Side-chain changes in a minibinder against a NIPSNAP domain-containing protein

The target is a NIPSNAP domain-containing protein from an unclassified Chloroflexota bacterium, and the sequence used here may represent just one of its domains. The binding site combines an exposed beta-strand near the target's C-terminus with an adjoining surface formed largely by helices and loops.

Target sequence: MAVYVLRTWKAKPGTWREFQELSHQDIWPAMEAAGARIIGLWTTIIGEGNEVVLLTRYDDLAHWERTRTWGEQPPEGVEPELWRRAAEAVRKRQALTESTHARVLMPSEYRTP

Starting design, a minibinder of 86 residues: DDEIDKEIEKAVFKDAESIDLYLSKDGTLTITTKDKDGNTNKFTLTKNSVSSTQKDSSGKEIKKKVKASKKTKKKLYKRYKRLILF

All structures and binding effects described here come from computation, and experiments could give different results.

In the starting design, the binder's first strand and the loop after it, from I19 to K25, run along target residues E98 to V104 and pair with them through backbone hydrogen bonds. Binder F13, in the first helix, rests against target E65. The end of the binder's second helix and its short tail, R82 to F86, reach target residues that include R7, W64, R68, W70 and W83. Each variant below makes one change to the best design so far and is compared with that design.

1. K81Q is predicted to leave the stability of the complex about the same. Binder position 81 lies in the second helix, where lysine only grazes target Q94, and glutamine does likewise. Removing the positive charge from such a marginal contact appears to matter little, and K81 is retained.

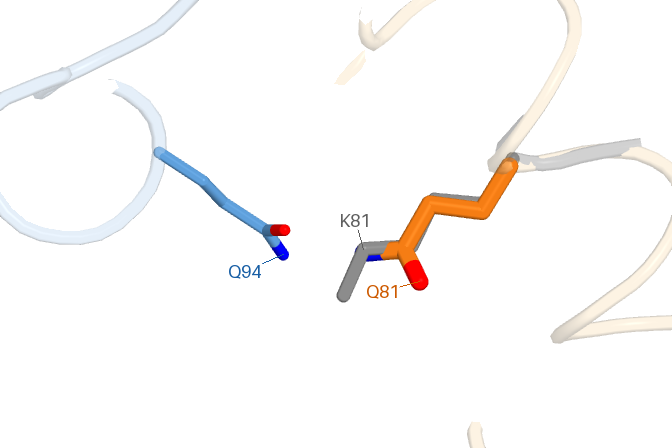
The K81Q change beside target Q94, with the old side chain in gray, the new one in orange and target residues in blue. Each close-up shows one of several predicted models, with close polar atoms joined by dashes; the description keeps to bonds found in a majority of the models.

2. D20T is predicted to destabilize the complex. On the binder's first strand, D20 lies against target H101, hydrogen-bonds to it and forms a salt bridge with target R103. Threonine touches both residues but makes neither polar interaction, and binder Y22 also loses contact with target T100. Although threonine generally suits a beta-strand, it has no charge to offer the arginine, which probably accounts for much of the loss. The change is discarded.

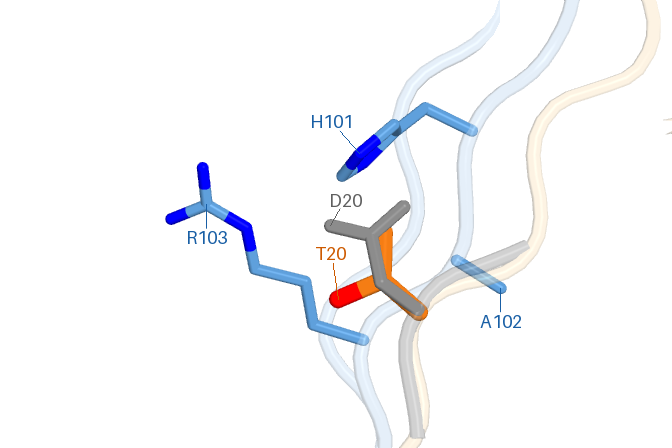
Close-up of D20T with target H101, A102 and R103.

3. The K25L change is expected to destabilize the complex. Binder K25 sits in the loop just beyond the first strand, touching target E98 and sharing a backbone hydrogen bond with it. Leucine preserves both interactions, so the contacts do not explain the result. One possibility is that a positive side chain suits the surroundings of the acidic E98 better than a hydrophobic one, even without a salt bridge. Lysine stays.

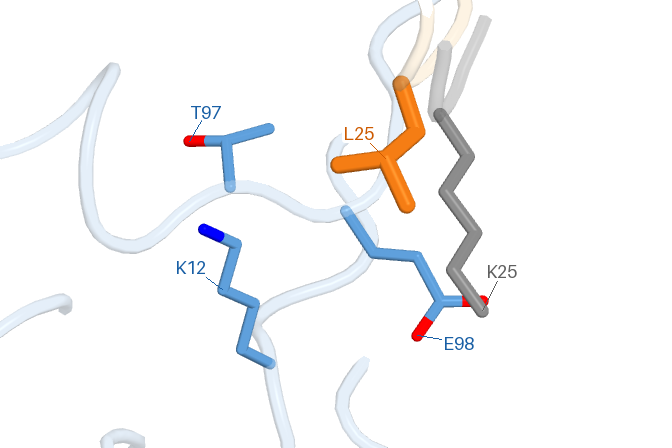
Position 25 in the K25L variant, shown with target K12, T97 and E98.

4. L21V is predicted to stabilize the complex. In the binder's first strand, L21 makes side-chain contact with target W64 and A102 and forms a backbone hydrogen bond to A102. The shorter valine keeps only the hydrogen bond, while binder F13 gains contact with W64. Valine's branched side chain favors a strand conformation, and its smaller size may let the phenylalanine settle against the tryptophan. Either effect could outweigh the contacts given up. This variant becomes the best design so far.

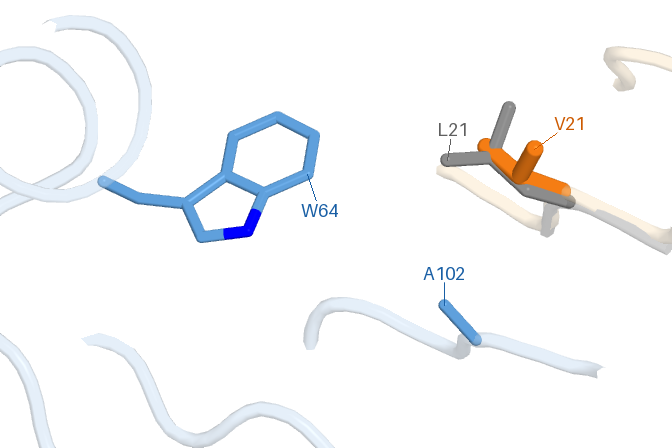
The L21V change near target W64 and A102.

5. With E9Y, the prediction is that the change stabilizes the complex. Binder E9, in the first helix, places a negative charge near the similarly charged target E65. Tyrosine instead lies against E65 and hydrogen-bonds to it. The likely benefit is that a repulsion gives way to a favorable contact, although this one substitution cannot separate the removal of the charge from the addition of the ring and hydroxyl. Binder F86 loses contact with target A87, evidently at a tolerable cost. E9Y is carried forward together with L21V.

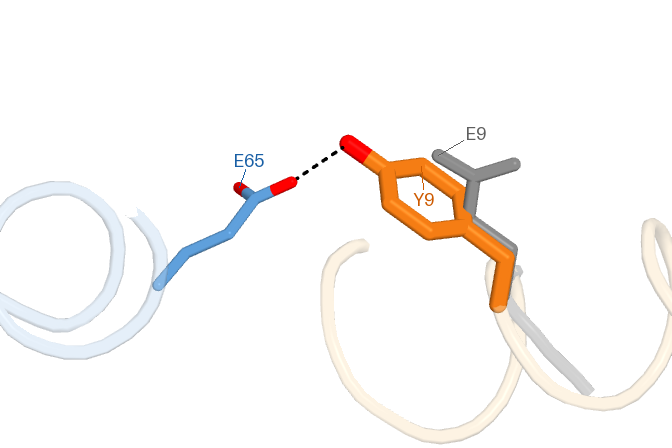
Binder position 9 and target E65 in the E9Y variant.

6. L23M has no clear effect on the predicted stability of the complex. Binder L23, on the first strand, rests against target T100 and pairs with its backbone. Methionine keeps the backbone hydrogen bond but loses the side-chain contact, while binder K81 moves into closer contact with target Q94. These small differences may offset each other, or the backbone pairing may simply be what matters most here. The design keeps L23.

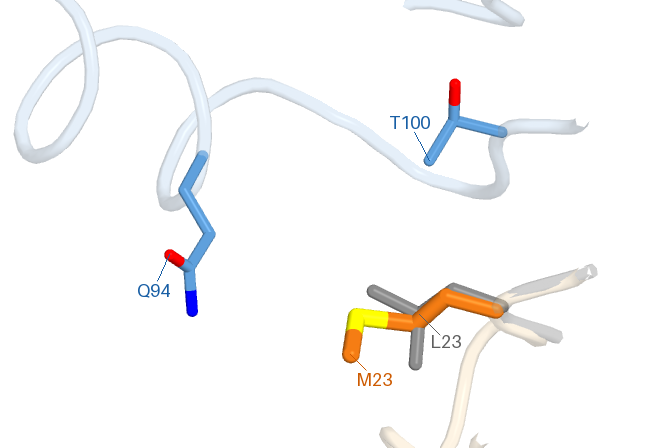
Close-up of L23M with target Q94 and T100.

7. Predicted stability is essentially unchanged by R82H. In the model of the best design so far, R82 extends from the binder's second helix to form a salt bridge with target E72. Histidine gives that up, lying against target W70 and hydrogen-bonding to its backbone. The target loop containing these residues seems able to accept either arrangement, so the salt bridge does not appear essential. The change is not adopted.

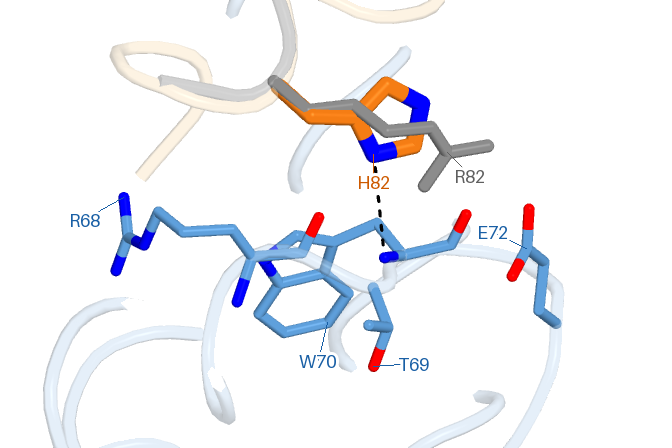
The R82H change alongside target R68, T69, W70 and E72.

8. D20E is predicted to stabilize the complex. Like aspartate, glutamate at this position of the binder's first strand touches target H101, hydrogen-bonds to it and forms a salt bridge with target R103. It lies less closely against R103, and elsewhere binder F86 regains contact with target A87. The contacts are too similar to settle why it does better, but the extra methylene may allow a more relaxed geometry, and glutamate is generally more comfortable in a strand. Together with D20T, the result suggests that this position needs a negative charge. The best design so far now carries E9Y/D20E/L21V.

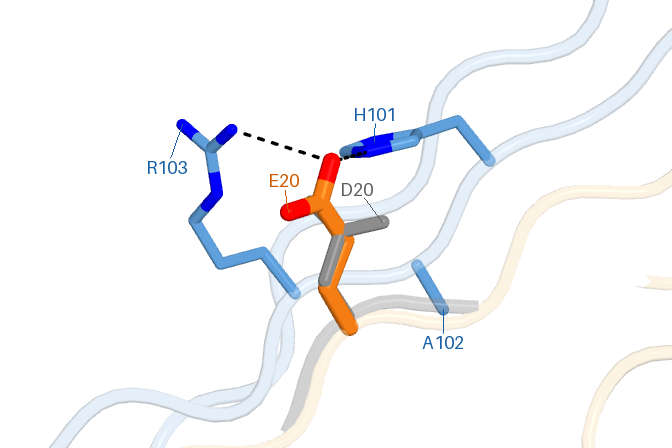
Position 20 in the D20E variant, shown with target H101, A102 and R103.

9. The I84T change is computed to destabilize the complex. Binder I84, at the end of the second helix, touches target T100 and hydrogen-bonds through its backbone to target R7. Threonine keeps both interactions, but the neighboring tail rearranges. Binder L85 loses its contact with target Q94 and its backbone hydrogen bond to R93, bonding instead to R7 and R68, and binder F86 gains contact with target I27. Farther away, binder F13 separates from target L61. The larger, nonpolar isoleucine may hold the tail in a more favorable position, and it is retained.

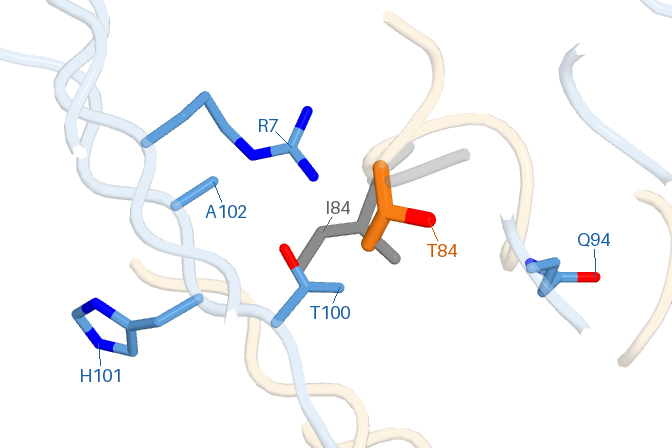
The I84T change among target R7, Q94, T100, H101 and A102.

10. E17L is predicted neither to stabilize nor to destabilize the complex appreciably. Binder E17 lies on the first strand at the fringe of the interface and only brushes target M106. Leucine could in principle make a hydrophobic contact with that methionine, but it forms no consistent contact with the target at all. E17 stays.

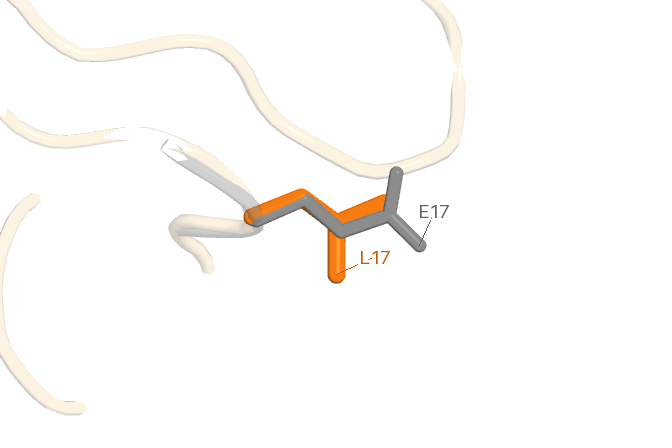
Close-up of E17L, with no target residue near enough to be drawn.

11. For S24A, the computed stability of the complex stays roughly level. Serine at this position of the binder's first strand has only slight contact with target E98 and S99, and the same is true of alanine. The hydroxyl therefore seems to contribute little to the interface. The change is not carried forward.

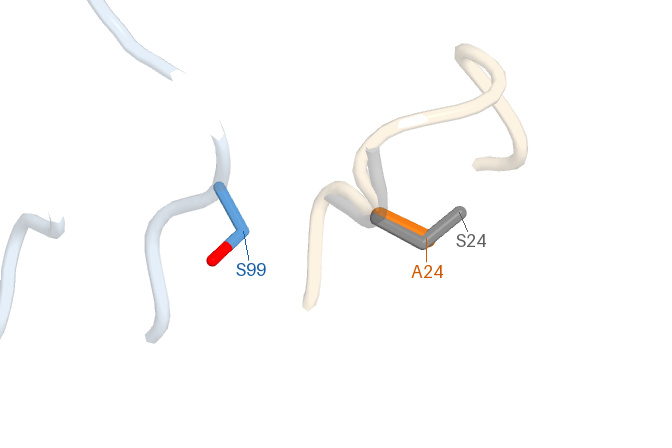
The S24A change next to target S99.

12. Y22V is predicted to destabilize the complex. The ring of binder Y22 extends from the first strand across target S99 and H101. Valine reaches only H101, and a new contact between binder R82 and target E72 does not make up the difference. A broad side chain probably covers this face of the target strand better. The contrast with L21V suggests that valine's preference for strands is not enough by itself to improve a design. Tyrosine is kept.

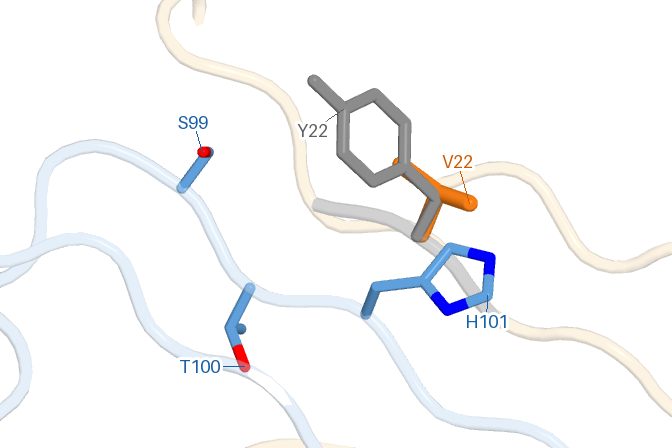
Close-up of Y22V with target S99, T100 and H101.

13. E17D makes no appreciable difference to predicted stability. Aspartate keeps the negative charge on a shorter side chain and, like glutamate, makes only glancing contact with target M106. Reach appears unimportant at this peripheral position of the binder strand, and the best design so far is unchanged.

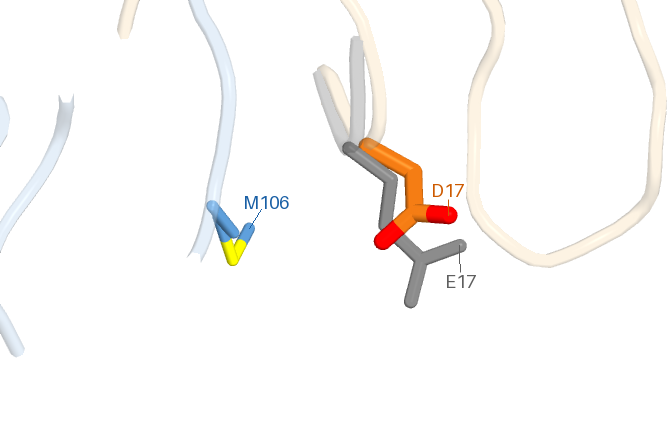
The E17D change near target M106.

14. E17M leaves the modelled complex about as stable as before. Methionine is long, flexible and uncharged, yet it too only skims target M106. Glutamate, leucine, aspartate and methionine all perform similarly at binder position 17, which suggests that it is too far from the target for side-chain chemistry to count for much. Glutamate remains.

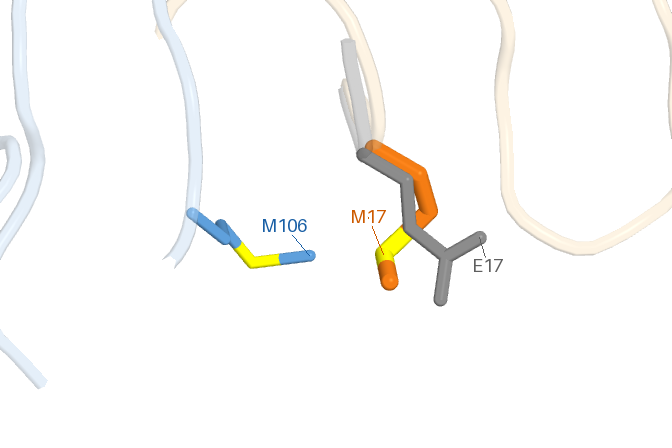
Binder position 17 and target M106 in the E17M variant.

15. L83Q is predicted to destabilize the complex strongly. Near the end of the binder's second helix, L83 nestles against target W64, R68 and W70, and its backbone hydrogen-bonds to R68. Glutamine retains the interactions with R68 but loses both tryptophans. The binder's first helix is affected too, with Y9 no longer lying against target E65 and F13 parting from target L61. A polar amide is probably a poor substitute for leucine against these aromatic rings. The change is rejected.

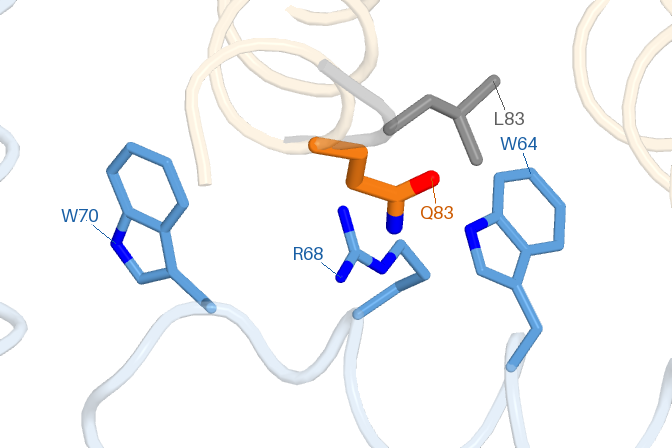
The L83Q change with target W64, R68 and W70.

16. L83R is expected to destabilize the complex by a large margin. Arginine, like glutamine, keeps the contact and backbone hydrogen bond with target R68 while losing W64 and W70, and it also brings a positive charge next to R68. The surrounding interface shifts: binder V12 meets target W64, binder F13 touches R68 and the backbone of binder F86 bonds to R68. Meanwhile, binder F13 and I19 lose target L61, and binder Y22 loses target S99. Since neutral and charged replacements both fare badly, the loss of hydrophobic contact with the tryptophans is the likeliest shared cause. L83 is retained.

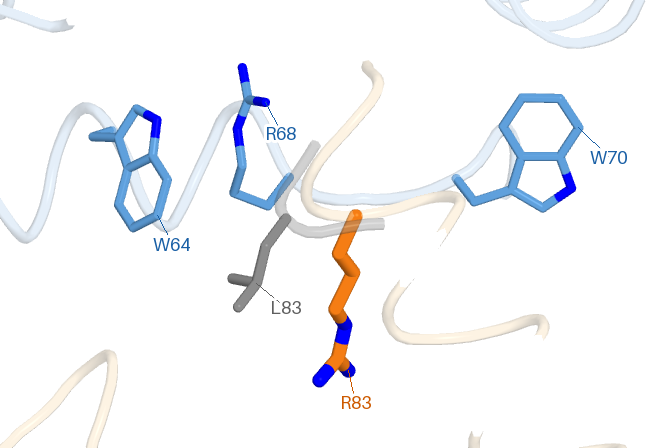
Close-up of L83R with target W64, R68 and W70.

17. The prediction for V21R is that it greatly destabilizes the complex. Binder V21 takes part in the strand pairing through its backbone hydrogen bond with target A102. With arginine, the binder cannot be placed reliably on the target, so its new contacts are unknown. Leucine at this position pointed toward target W64 and A102, and the smaller valine improved on it, so a long, charged side chain plausibly does not fit this largely nonpolar space. Valine is kept.

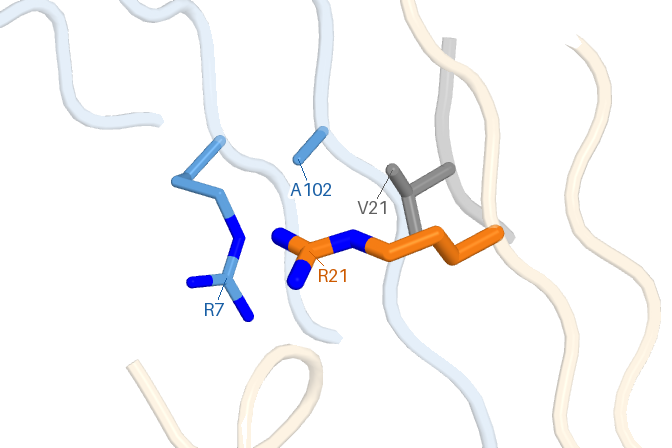
The V21R change shown with target R7 and A102.

The best design overall is E9Y/D20E/L21V. It is predicted to form a much more stable complex than the starting design, and its interface is modelled with confidence.

Final design: DDEIDKEIYKAVFKDAESIEVYLSKDGTLTITTKDKDGNTNKFTLTKNSVSSTQKDSSGKEIKKKVKASKKTKKKLYKRYKRLILF

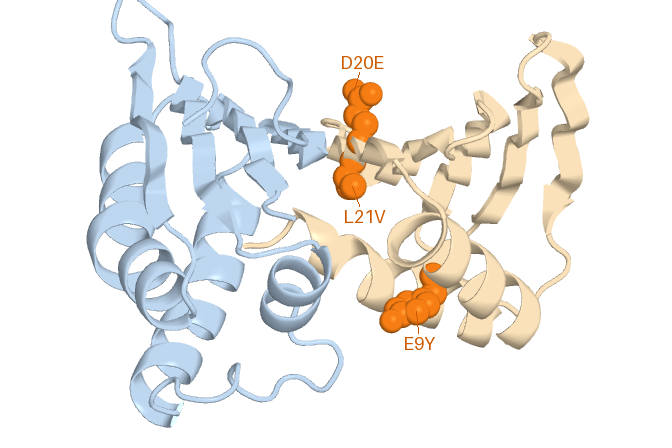
The whole final complex, with the target in pale blue, the binder in pale orange and the side chains changed by E9Y/D20E/L21V as orange spheres.

For this target, the predictions favor a binder that pairs with the exposed strand, using the backbones of binder residues 19, 21, 23 and 25 to bond with target V104, A102, T100 and E98. Along that stretch, they favor an acidic residue at binder position 20 facing target H101 and R103, with glutamate preferred, and a small hydrophobic residue such as valine at 21. A broad ring at 22 does better than valine, and lysine at 25 does better than leucine.

Beside the strand, the predictions favor leucine at binder position 83 against target W64 and W70, isoleucine at 84, and tyrosine at 9 opposite target E65. Binder F13 also meets the tryptophans, I19 touches target L61 and V104, L85 touches target V90 and Q94, and F86 lies among target M31, W83, A86, A87 and V90, although none of these binder positions is varied here. Binder positions 17, 23, 24, 81 and 82 tolerate the substitutions tried without predicted gain. The features to avoid are a polar or charged side chain at 83 and a long, charged one at 21, followed by loss of the acid at 20, a small polar residue at 84 and a negative charge facing target E65.